# Side chains at the interface of a nanobody and a transposase

The target, an IS200/IS605 family transposase from an unclassified Nonlabens: MSRNNIHAYFHIVFGTKNRELLLSVHLQPELYTMIWYKCEEIGCDPIMINGMEDHVHILLHANPQLDISKMLKDIKGSSSRWLNENHKFLDSFSWQRGYGLFTVSPKDVKMIARYIQNQKEHHKAGSVNVDFEI

The starting binder, a nanobody (VHH) of 120 residues: EVQLLESGGGLVQPGGSLRLSCAASGFTFFRGFMSWVRQAPGKGPEWVSAINSGGDDTDYADSVKGRFTISRDNSKNTLYLQMNSLRAEDTAVYYCAKGWGVYNPLKAYRGQGTLVTVSS

Folding the sequences together gives this model.
């Protein structure tokens, strides 16, 4: 058995195609719940999910054996499919291509969790950190 | 399936102490962060504290720092909140929750709550 002590934390951000405001306030809890279960299914431990009508932030403790590209493909792909299957949009829903992914040191996890927790306030007040956004 | 049951609430005088417990089932549920959240009558939920899986990384809302201590016993699948120097403004229903923060999207990962009333 390995004696490895691996802790990898990621802050992940992705948005709707063309930043369209499609993720209504009442839809958001259902979407975040689906994403949370998906993160657990692929062996990650989500810490915080929040967002706005046009994007999502995820803070998670990552499965160190998981390919990052595959992780994001699974999360974005399954959530896009879920949205199209469970909600009606004028056109089909899609995420914008690409994502932000930032490593988070263990000592910074609390700061990032609070940033994500207060997402609506940050966007209202213009205190958004552009390095953590798409 | 995950079940969370809070207990230990009650009526206490200002300056008093209470210890809340949260019994959990669903063993893999305790791999990540756990939180205490409270909701005062007529107000929205307020994040109180969070703790990581190992119990060595904790954080607190400014309003409770120095008075409240979060802990966990993973052998008993139990989360605790020690509340000292209680004030009237601490009156609320207290919930334990998986993850961080008051805006946890998983309502199924939140218990029914336990009422704490701080009154003379």
């Amino acid at each position: 058995m390995s004696r490895n002590n691996i802790h990898a934390y990621f802050h992940i951000v992705f948005g709707t195609k063309n930043r369209e405001l499609l993720l209504s306030v009442h839809l958001q809890p259902e979407l975040y719940t689906m994403i949370w279960y998906k993160c657990e299914e692929i062996g990650c431990d989500p810490i915080m999910i929040n967002g706005m009508e046009d994007h999502v932030h995820i803070l998670l403790h990552a499965n160190p054996q998981l390919d990052i590209s595959k992780m994001l493909k699974d999360i974005k792909g399954s959530s896009s499919r879920w949205l199209n299957e469970n909600h009606k949009f004028l056109d089909s829903f899609s995420w914008q291509r690409g994502y932000g992914l930032f490593t988070v040191s263990p000592k910074d996890v609390k700061m990032i969790a609070r940033y994500i927790q207060n997402q609506k306030e940050h966007h209202k007040a213009g205190s958004v950190n552009v390095d953590f956004e798409i | 399936e995950v079940q969370l049951l809070e207990s230990g609430g009650g009526l206490v005088q200002p300056g008093g102490s209470l210890r809340l417990s949260c019994a959990a089932s669903g063993f893999t549920f305790f791999r990540g962060f756990m939180s205490w959240v409270r909701q005062a009558p007529g107000k929205g939920p307020e994040w109180v504290s969070a703790i990581n899986s190992g119990g060595d990384d904790t954080d607190y809302a400014d309003s409770v720092k120095g008075r409240f201590t979060i802990s966990r016993d993973n052998s008993k699948n139990t989360l605790y909140l020690q509340m000292n120097s209680l004030r009237a403004e601490d009156t609320a229903v207290y919930y334990c929750a998986k993850g961080w923060g008051v805006y946890n999207p998983l309502k199924a990962y939140r218990g029914q709550g336990t009422l704490v009333t701080v009154s003379s």

The site on the target had three parts: a helical stretch bearing Pro29, Thr33, Trp36, Tyr37 and Glu40; strand residues including Asp45, Ile47, Met48 and Asn50; and another helical stretch bearing Val109, Lys110, Ala113, Arg114 and Gln117. Numbering is sequential along each chain and follows no antibody scheme.

In the starting complex, the binder's CDR1 loop faced target Asp45, Ile47 and Val109, CDR2 faced Lys110 and Arg114, and CDR3 reached all three parts. Each mutant was made from the working design, meaning the best so far, and compared with it. No experiment stands behind these structures or outcomes; all are computed predictions.

## CDR3 and CDR1 along the target's strand

With Gly101 to Tyr, in CDR3, the predicted association with the target seemed to deteriorate. The glycine had only grazed target Gln117, and the mutant could not be placed on the target with confidence. Glycine takes little room and allows unusual backbone angles, and either property may have mattered here.

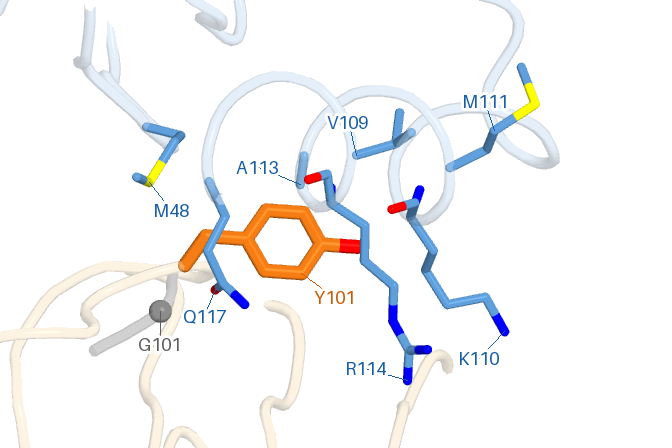
Gly101 to Tyr laid onto the earlier pose near target Met48, Arg114 and Gln117, with the old residue gray, the new one orange and the target's residues blue. Only one of the repeated predictions is pictured each time, with dashes for its possible hydrogen bonds; the description keeps to bonds found in a majority of the models.

The likely effect of Phe33 to Met, in CDR1, was weaker predicted binding. The phenylalanine ring had rested against target Ile47 and Val109, whereas the mutant had no reliable bound structure. Methionine is also hydrophobic, so this patch probably preferred a flat, rigid ring to a flexible chain.

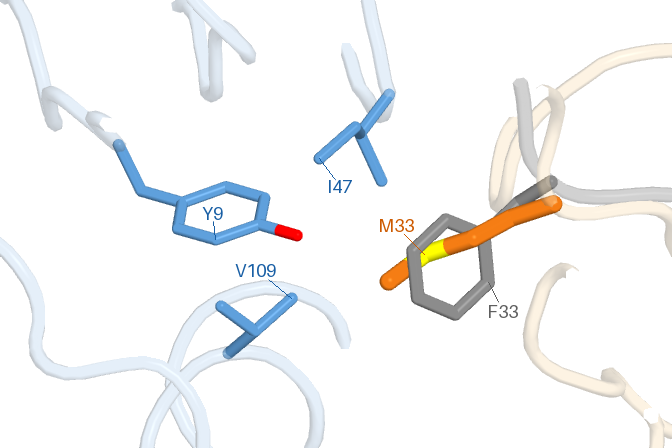
Phe33 to Met beside target Tyr9, Ile47 and Val109.

The Gly99 to Val mutant, in CDR3, was predicted to lose affinity. The glycine had made glancing contact with target Trp36 and Ile47; with valine, the binder's placement became uncertain. A branched side chain may have crowded the space between loop and target. The starting sequence remained the working design.

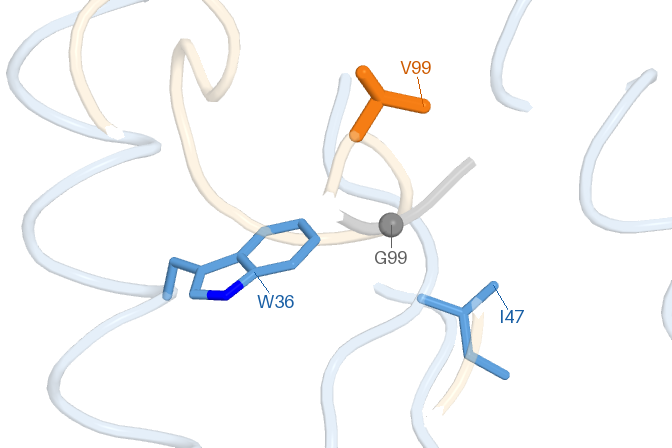
Gly99 to Val laid onto the earlier pose, with target Trp36 and Ile47.

Tyr103 to Gln, also in CDR3, rendered the binder far more potent at binding in the prediction. Tyrosine had leaned on target Asn50, while glutamine only brushed Met48. Elsewhere, binder Asp59 stopped packing against target Lys110, and binder Lys65 no longer sat near the like charge of target Arg114.

Relief of that repulsion may have helped, as may a slimmer side chain in the loop, but the contacts did not explain so large a gain. Gln103 entered the working design.

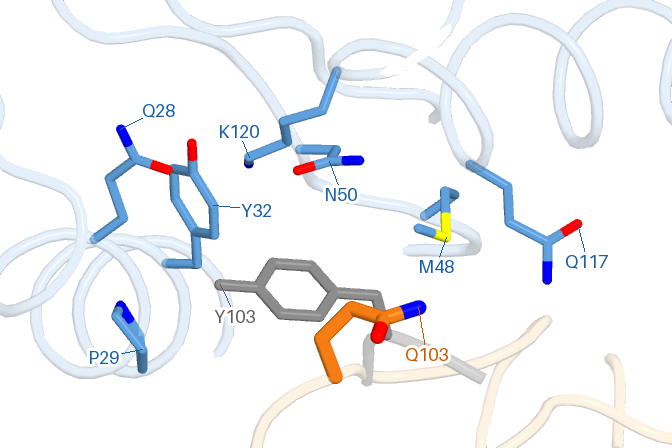
Tyr103 to Gln among target residues including Tyr32, Met48 and Asn50.

Once Gly99 to Met was made, the binder was expected to grip the target far more loosely than the new working design. The glycine had lain just within reach of target Trp36, Pro46 and Ile47, and no dependable complex emerged without it. Methionine is unbranched, which suggested that the difficulty at this position went beyond valine's shape.

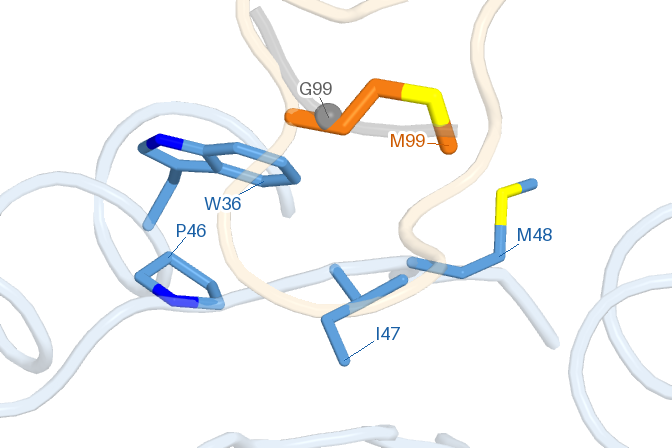
Gly99 to Met laid onto the earlier pose, with target Trp36, Pro46, Ile47 and Met48.

Set against the working design, the CDR3 mutant Trp100 to Leu was predicted to bind far more weakly. The tryptophan had spanned the site, touching target Ile47 and Met48 on the strand and Lys110, Ala113, Arg114 and Gln117 on the helix. It had also hydrogen-bonded to Gln117 and paired its backbone with that of Ile47.

The mutant found no convincing position. Leucine offers neither the broad face of an indole nor its hydrogen-bond donor, and probably could not bridge strand and helix.

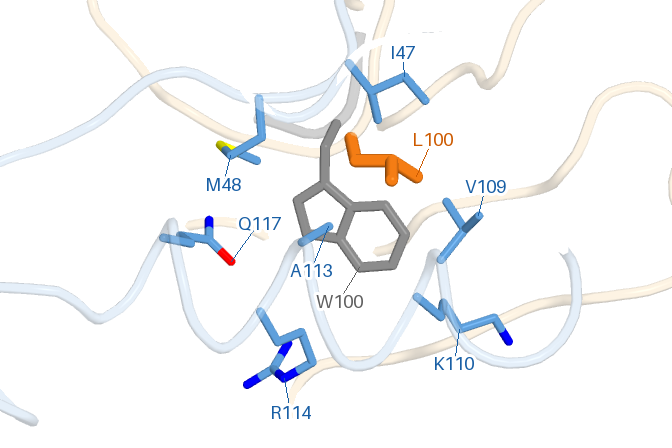
Trp100 to Leu with target Ile47, Met48, Lys110, Ala113 and Gln117.

With Asn104 to Val, further along CDR3, the modelled association seemed to hold. Asparagine had made no lasting contact, whereas valine lay against target Trp36. Binder Phe33 and Asp59 gained packing with target Tyr9 and Lys110, respectively, while binder Trp100 lost touch with target Arg114. New hydrophobic contact thus brought no clear benefit, and the working design kept Asn104.

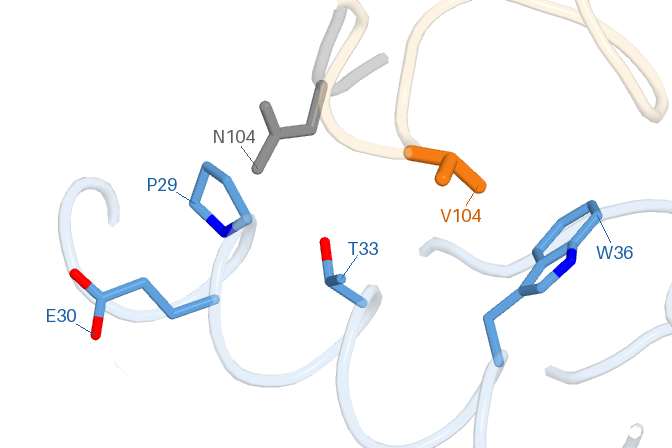
Asn104 to Val near target Pro29, Glu30, Thr33 and Trp36.

The expected effect of Trp100 to Ser was much weaker binding. No trustworthy arrangement replaced the one in which the indole had joined the target's strand and helix. Serine could in principle make the same backbone bond to target Ile47, so the loss pointed to the side chain, whose space it would leave mostly empty.

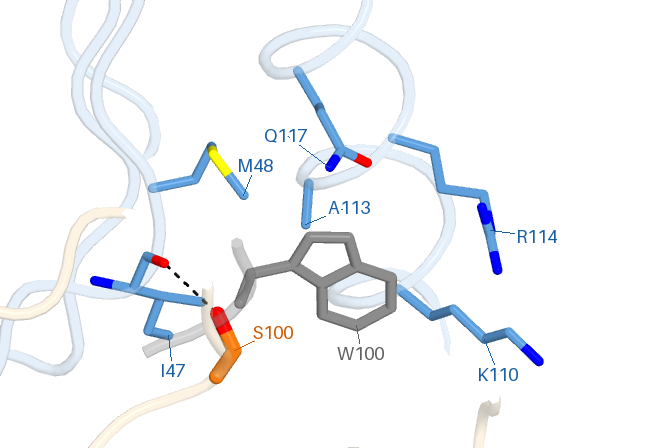
Trp100 to Ser with target Ile47, Met48, Ala113, Arg114 and Gln117.

## Around target Lys110 and the neighbouring hydrophobic patch

Asp57 to Gln, in CDR2, was computed to make the binder far less potent at binding. The aspartate had lain against target Lys110 and formed a salt bridge with it. The mutant's binding geometry was unresolved, but a neutral amide cannot supply that charge pairing, a plausible reason for the loss.

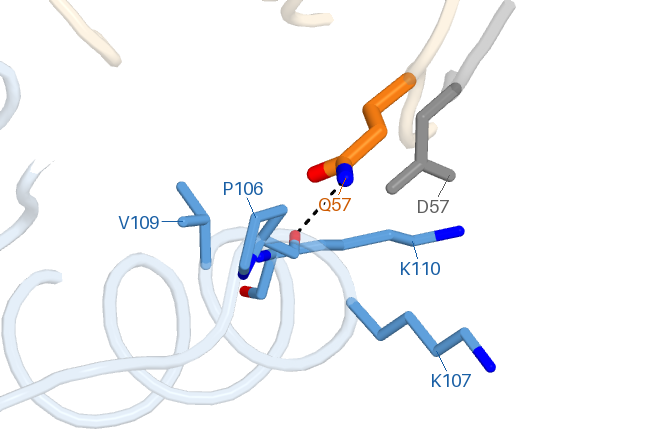
Asp57 to Gln near target Pro106, Lys107, Val109 and Lys110.

Once Asp57 to Glu was made, the predicted grip was also far looser than the working design's. Glutamate kept the negative charge that had paired with target Lys110, yet gave no credible complex. Charge alone therefore seemed insufficient. Both glutamate and glutamine are one methylene longer than aspartate, so the position may have required a short reach.

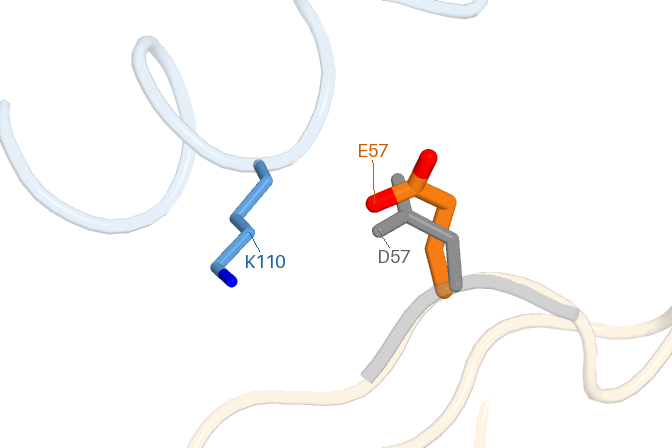
Asp57 to Glu beside target Lys110.

The mutant combining Trp100 to Glu with Lys107 to Ser, both in CDR3, was predicted to lose a great deal of affinity. Binder Lys107 had had no steady partner on the target, and the mutant could not be reliably positioned. Putting a carboxylate where the indole had met target Ile47 and Met48 was the likelier cause, although the two mutations were not separated.

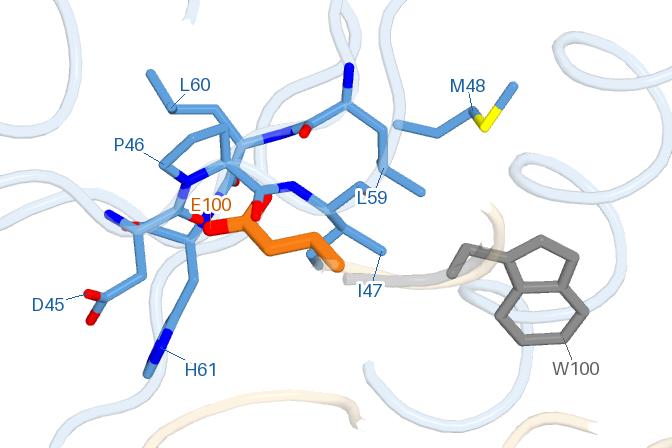
Trp100 to Glu laid onto the earlier pose, with target Asp45, Pro46, Ile47 and Met48.

Compared with the working design, the Phe33 to Trp mutant bound more tightly in the prediction. The new CDR1 ring met the same target residues as the old, Ile47 and Val109, and perhaps covered them more fully. Together with the methionine result, this suggested a preference for a broad aromatic face. Trp33 joined Gln103 in the working design.

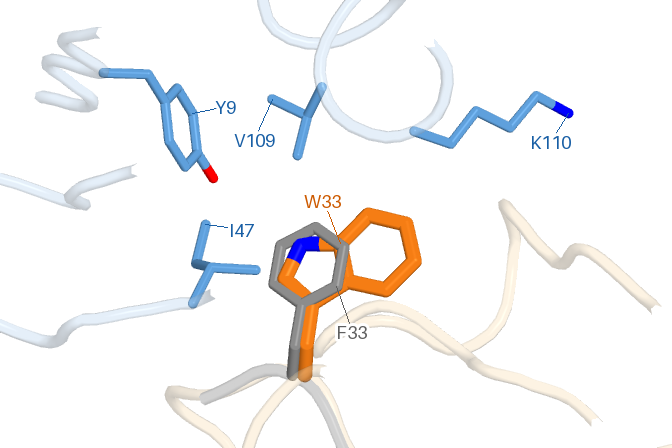
Phe33 to Trp with target Tyr9, Ile47, Val109 and Lys110.

With Asp59 to Leu, in CDR2, the computed association seemed to deteriorate sharply. The aspartate had nestled against target Lys110 and Arg114, forming a salt bridge with the arginine. The mutant had no well-defined placement. Leucine is roughly similar in shape but nonpolar, so this basic patch probably needed the carboxylate.

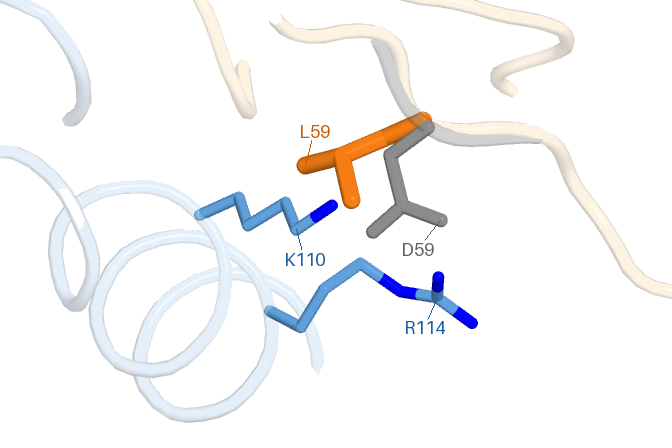
Asp59 to Leu laid onto the earlier pose, with target Lys110 and Arg114.

## The span from target Trp36 to Gln117

The likely effect of Gly99 to Leu was far weaker modelled binding. Glycine's light touch on target Trp36 and Ile47 gave way to a complex too uncertain to interpret. Those hydrophobic neighbours might seem to invite a leucine, but as with valine and methionine, there was apparently no room for one.

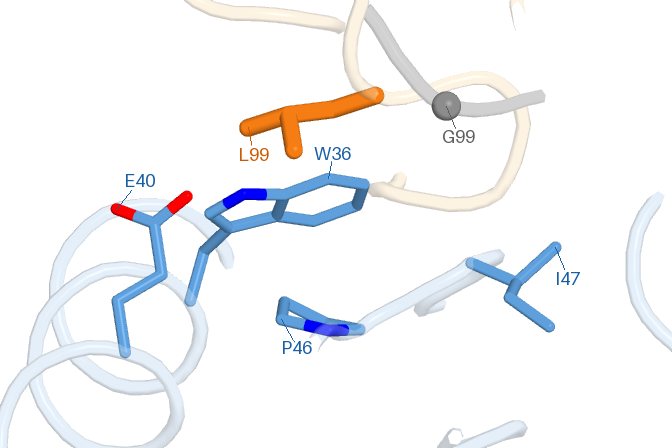
Gly99 to Leu laid onto the earlier pose, with target Trp36, Glu40, Pro46 and Ile47.

The mutant carrying Arg31 to Ser in CDR1 and Trp100 to Tyr in CDR3 was expected to lose affinity. Arginine's salt bridge with target Asp45 dwindled to a faint contact from serine. Tyrosine preserved the backbone bond to target Ile47 and the packing with Met48, Lys110 and Ala113, but gave up packing with Ile47 and Arg114 and the hydrogen bond to Gln117.

Elsewhere, binder Tyr60 gained a backbone hydrogen bond to target Arg114, binder Lys98 a salt bridge with target Asp45, and binder Pro105 a contact with target Trp36. The smaller ring seemed able to do part of tryptophan's job, though the loss could not be assigned to either mutation. Neither was kept.

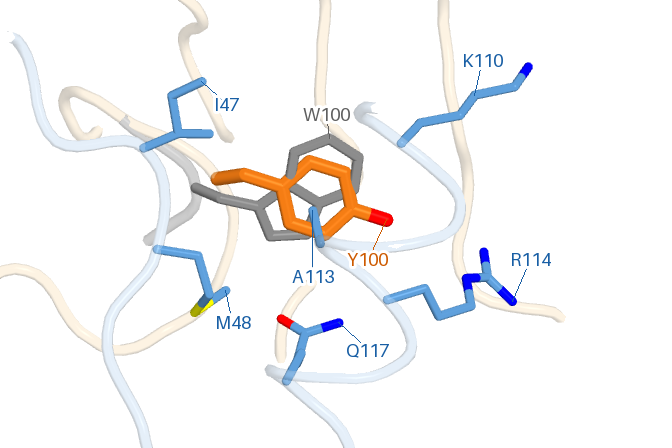
Trp100 to Tyr with target Ile47, Met48, Lys110, Ala113, Arg114 and Gln117.

Asp57 to Trp together with Trp100 to Ser was predicted to render the binder far less potent at binding. The pair removed both the acid facing target Lys110 and the ring lying across Ile47 and Met48, leaving no clear binding mode. Serine at position 100 had already been very costly alone, so this mutant said little about tryptophan at 57.

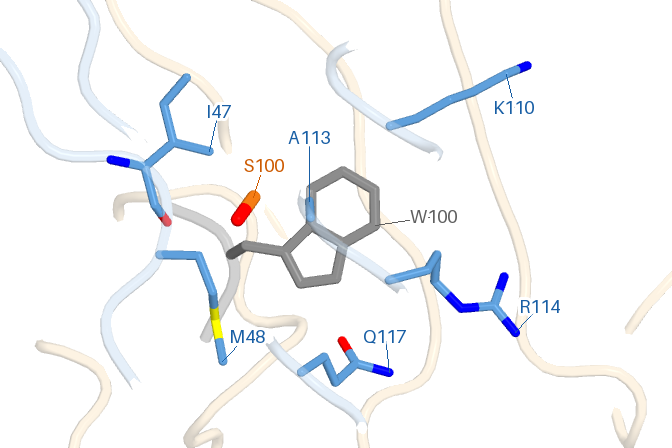
Trp100 to Ser laid onto the earlier pose, with target Ile47, Met48, Lys110 and Gln117.

Once Leu106 to Pro and Tyr109 to Leu were made in CDR3, the binder was expected to grip the target more tightly than the working design. Leu106 had covered target Thr33, Trp36 and Tyr37, whereas proline met target Pro29. Tyr109 had touched target Trp36, Tyr37 and Glu40, hydrogen-bonding to the glutamate; leucine retained only Trp36.

Other contacts shifted too. Binder Arg31 settled against target Asp45, and the backbone of binder Tyr60 hydrogen-bonded to target Arg114. Target Gln117 exchanged its hydrogen bond with binder Trp100 for one with the backbone of binder Gly101.

Proline restricts a backbone and leucine is smaller than tyrosine, so the pair may have let the loop seat better despite the lost local contacts. Neither was tested alone, and both entered the working design.

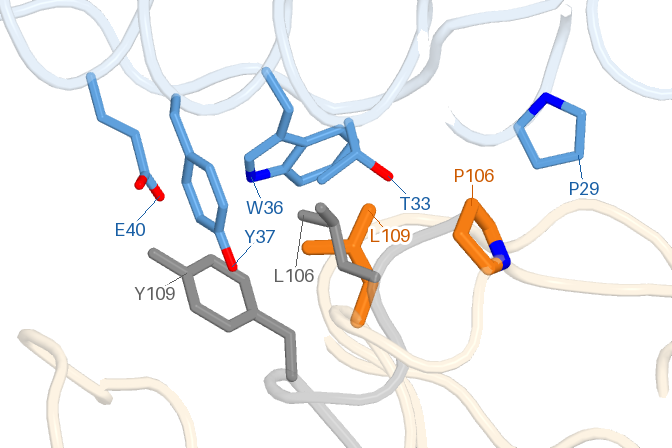
Leu106 to Pro and Tyr109 to Leu with target Pro29, Thr33, Trp36, Tyr37 and Glu40.

Against this working design, the CDR3 mutant with Gly99 to Trp and Val102 to Ala was predicted to bind far more weakly. Trp99 lay on target Met48, Ala113, Arg114 and Gln117, a surface that binder Trp100 had been using. Trp100 picked up target Tyr32 and Trp36 and lost its backbone bond to Ile47. Binder Val102 had rested on target Met48 and Asn50, while alanine only skimmed Asn50 and Gln117.

The bond from binder Tyr60 to target Arg114 also disappeared, as did the salt bridge from binder Lys98 to target Glu40. Bulk at 99 may have pushed the loop out of register, although the smaller side chain at 102 could have contributed. Neither mutation was carried forward.

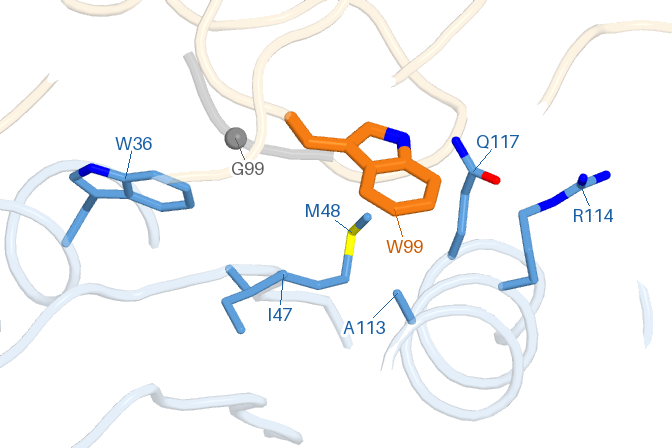
Gly99 to Trp with target Trp36, Ile47, Met48, Ala113, Arg114 and Gln117.

## The interface as a whole

The best design overall: EVQLLESGGGLVQPGGSLRLSCAASGFTFFRGWMSWVRQAPGKGPEWVSAINSGGDDTDYADSVKGRFTISRDNSKNTLYLQMNSLRAEDTAVYYCAKGWGVQNPPKALRGQGTLVTVSS

It carried Phe33 to Trp, Tyr103 to Gln, Leu106 to Pro and Tyr109 to Leu. Its predicted binding was far better than the starting design's, and its interface was modelled with confidence.

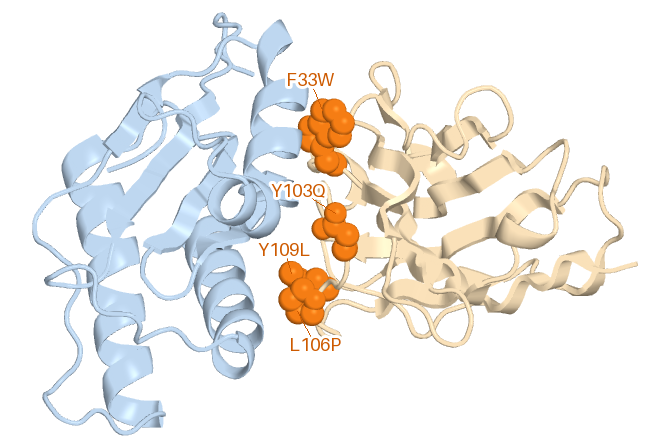
The whole final complex, with the target pale blue, the binder pale orange and the side chains that differ from the start as orange spheres.

The predictions favored a binder with large aromatic rings at the centre: Trp100 bridging the target's strand and helix, its backbone paired with target Ile47, and Trp33 covering target Ile47 and Val109. Beside these they favored short acidic side chains, with binder Asp57 facing target Lys110 and binder Asp59 facing target Arg114. Binder Lys98, never varied, supplied a salt bridge to target Glu40.

In the rest of CDR3, the predictions favored glycine at 99 and 101, glutamine over tyrosine at 103, and Pro106 with Leu109 as a pair, while 104 accepted asparagine or valine. They argued against adding bulk at either glycine, replacing the rings at 33 or 100 with nonaromatic side chains, lengthening Asp57, or making position 59 hydrophobic.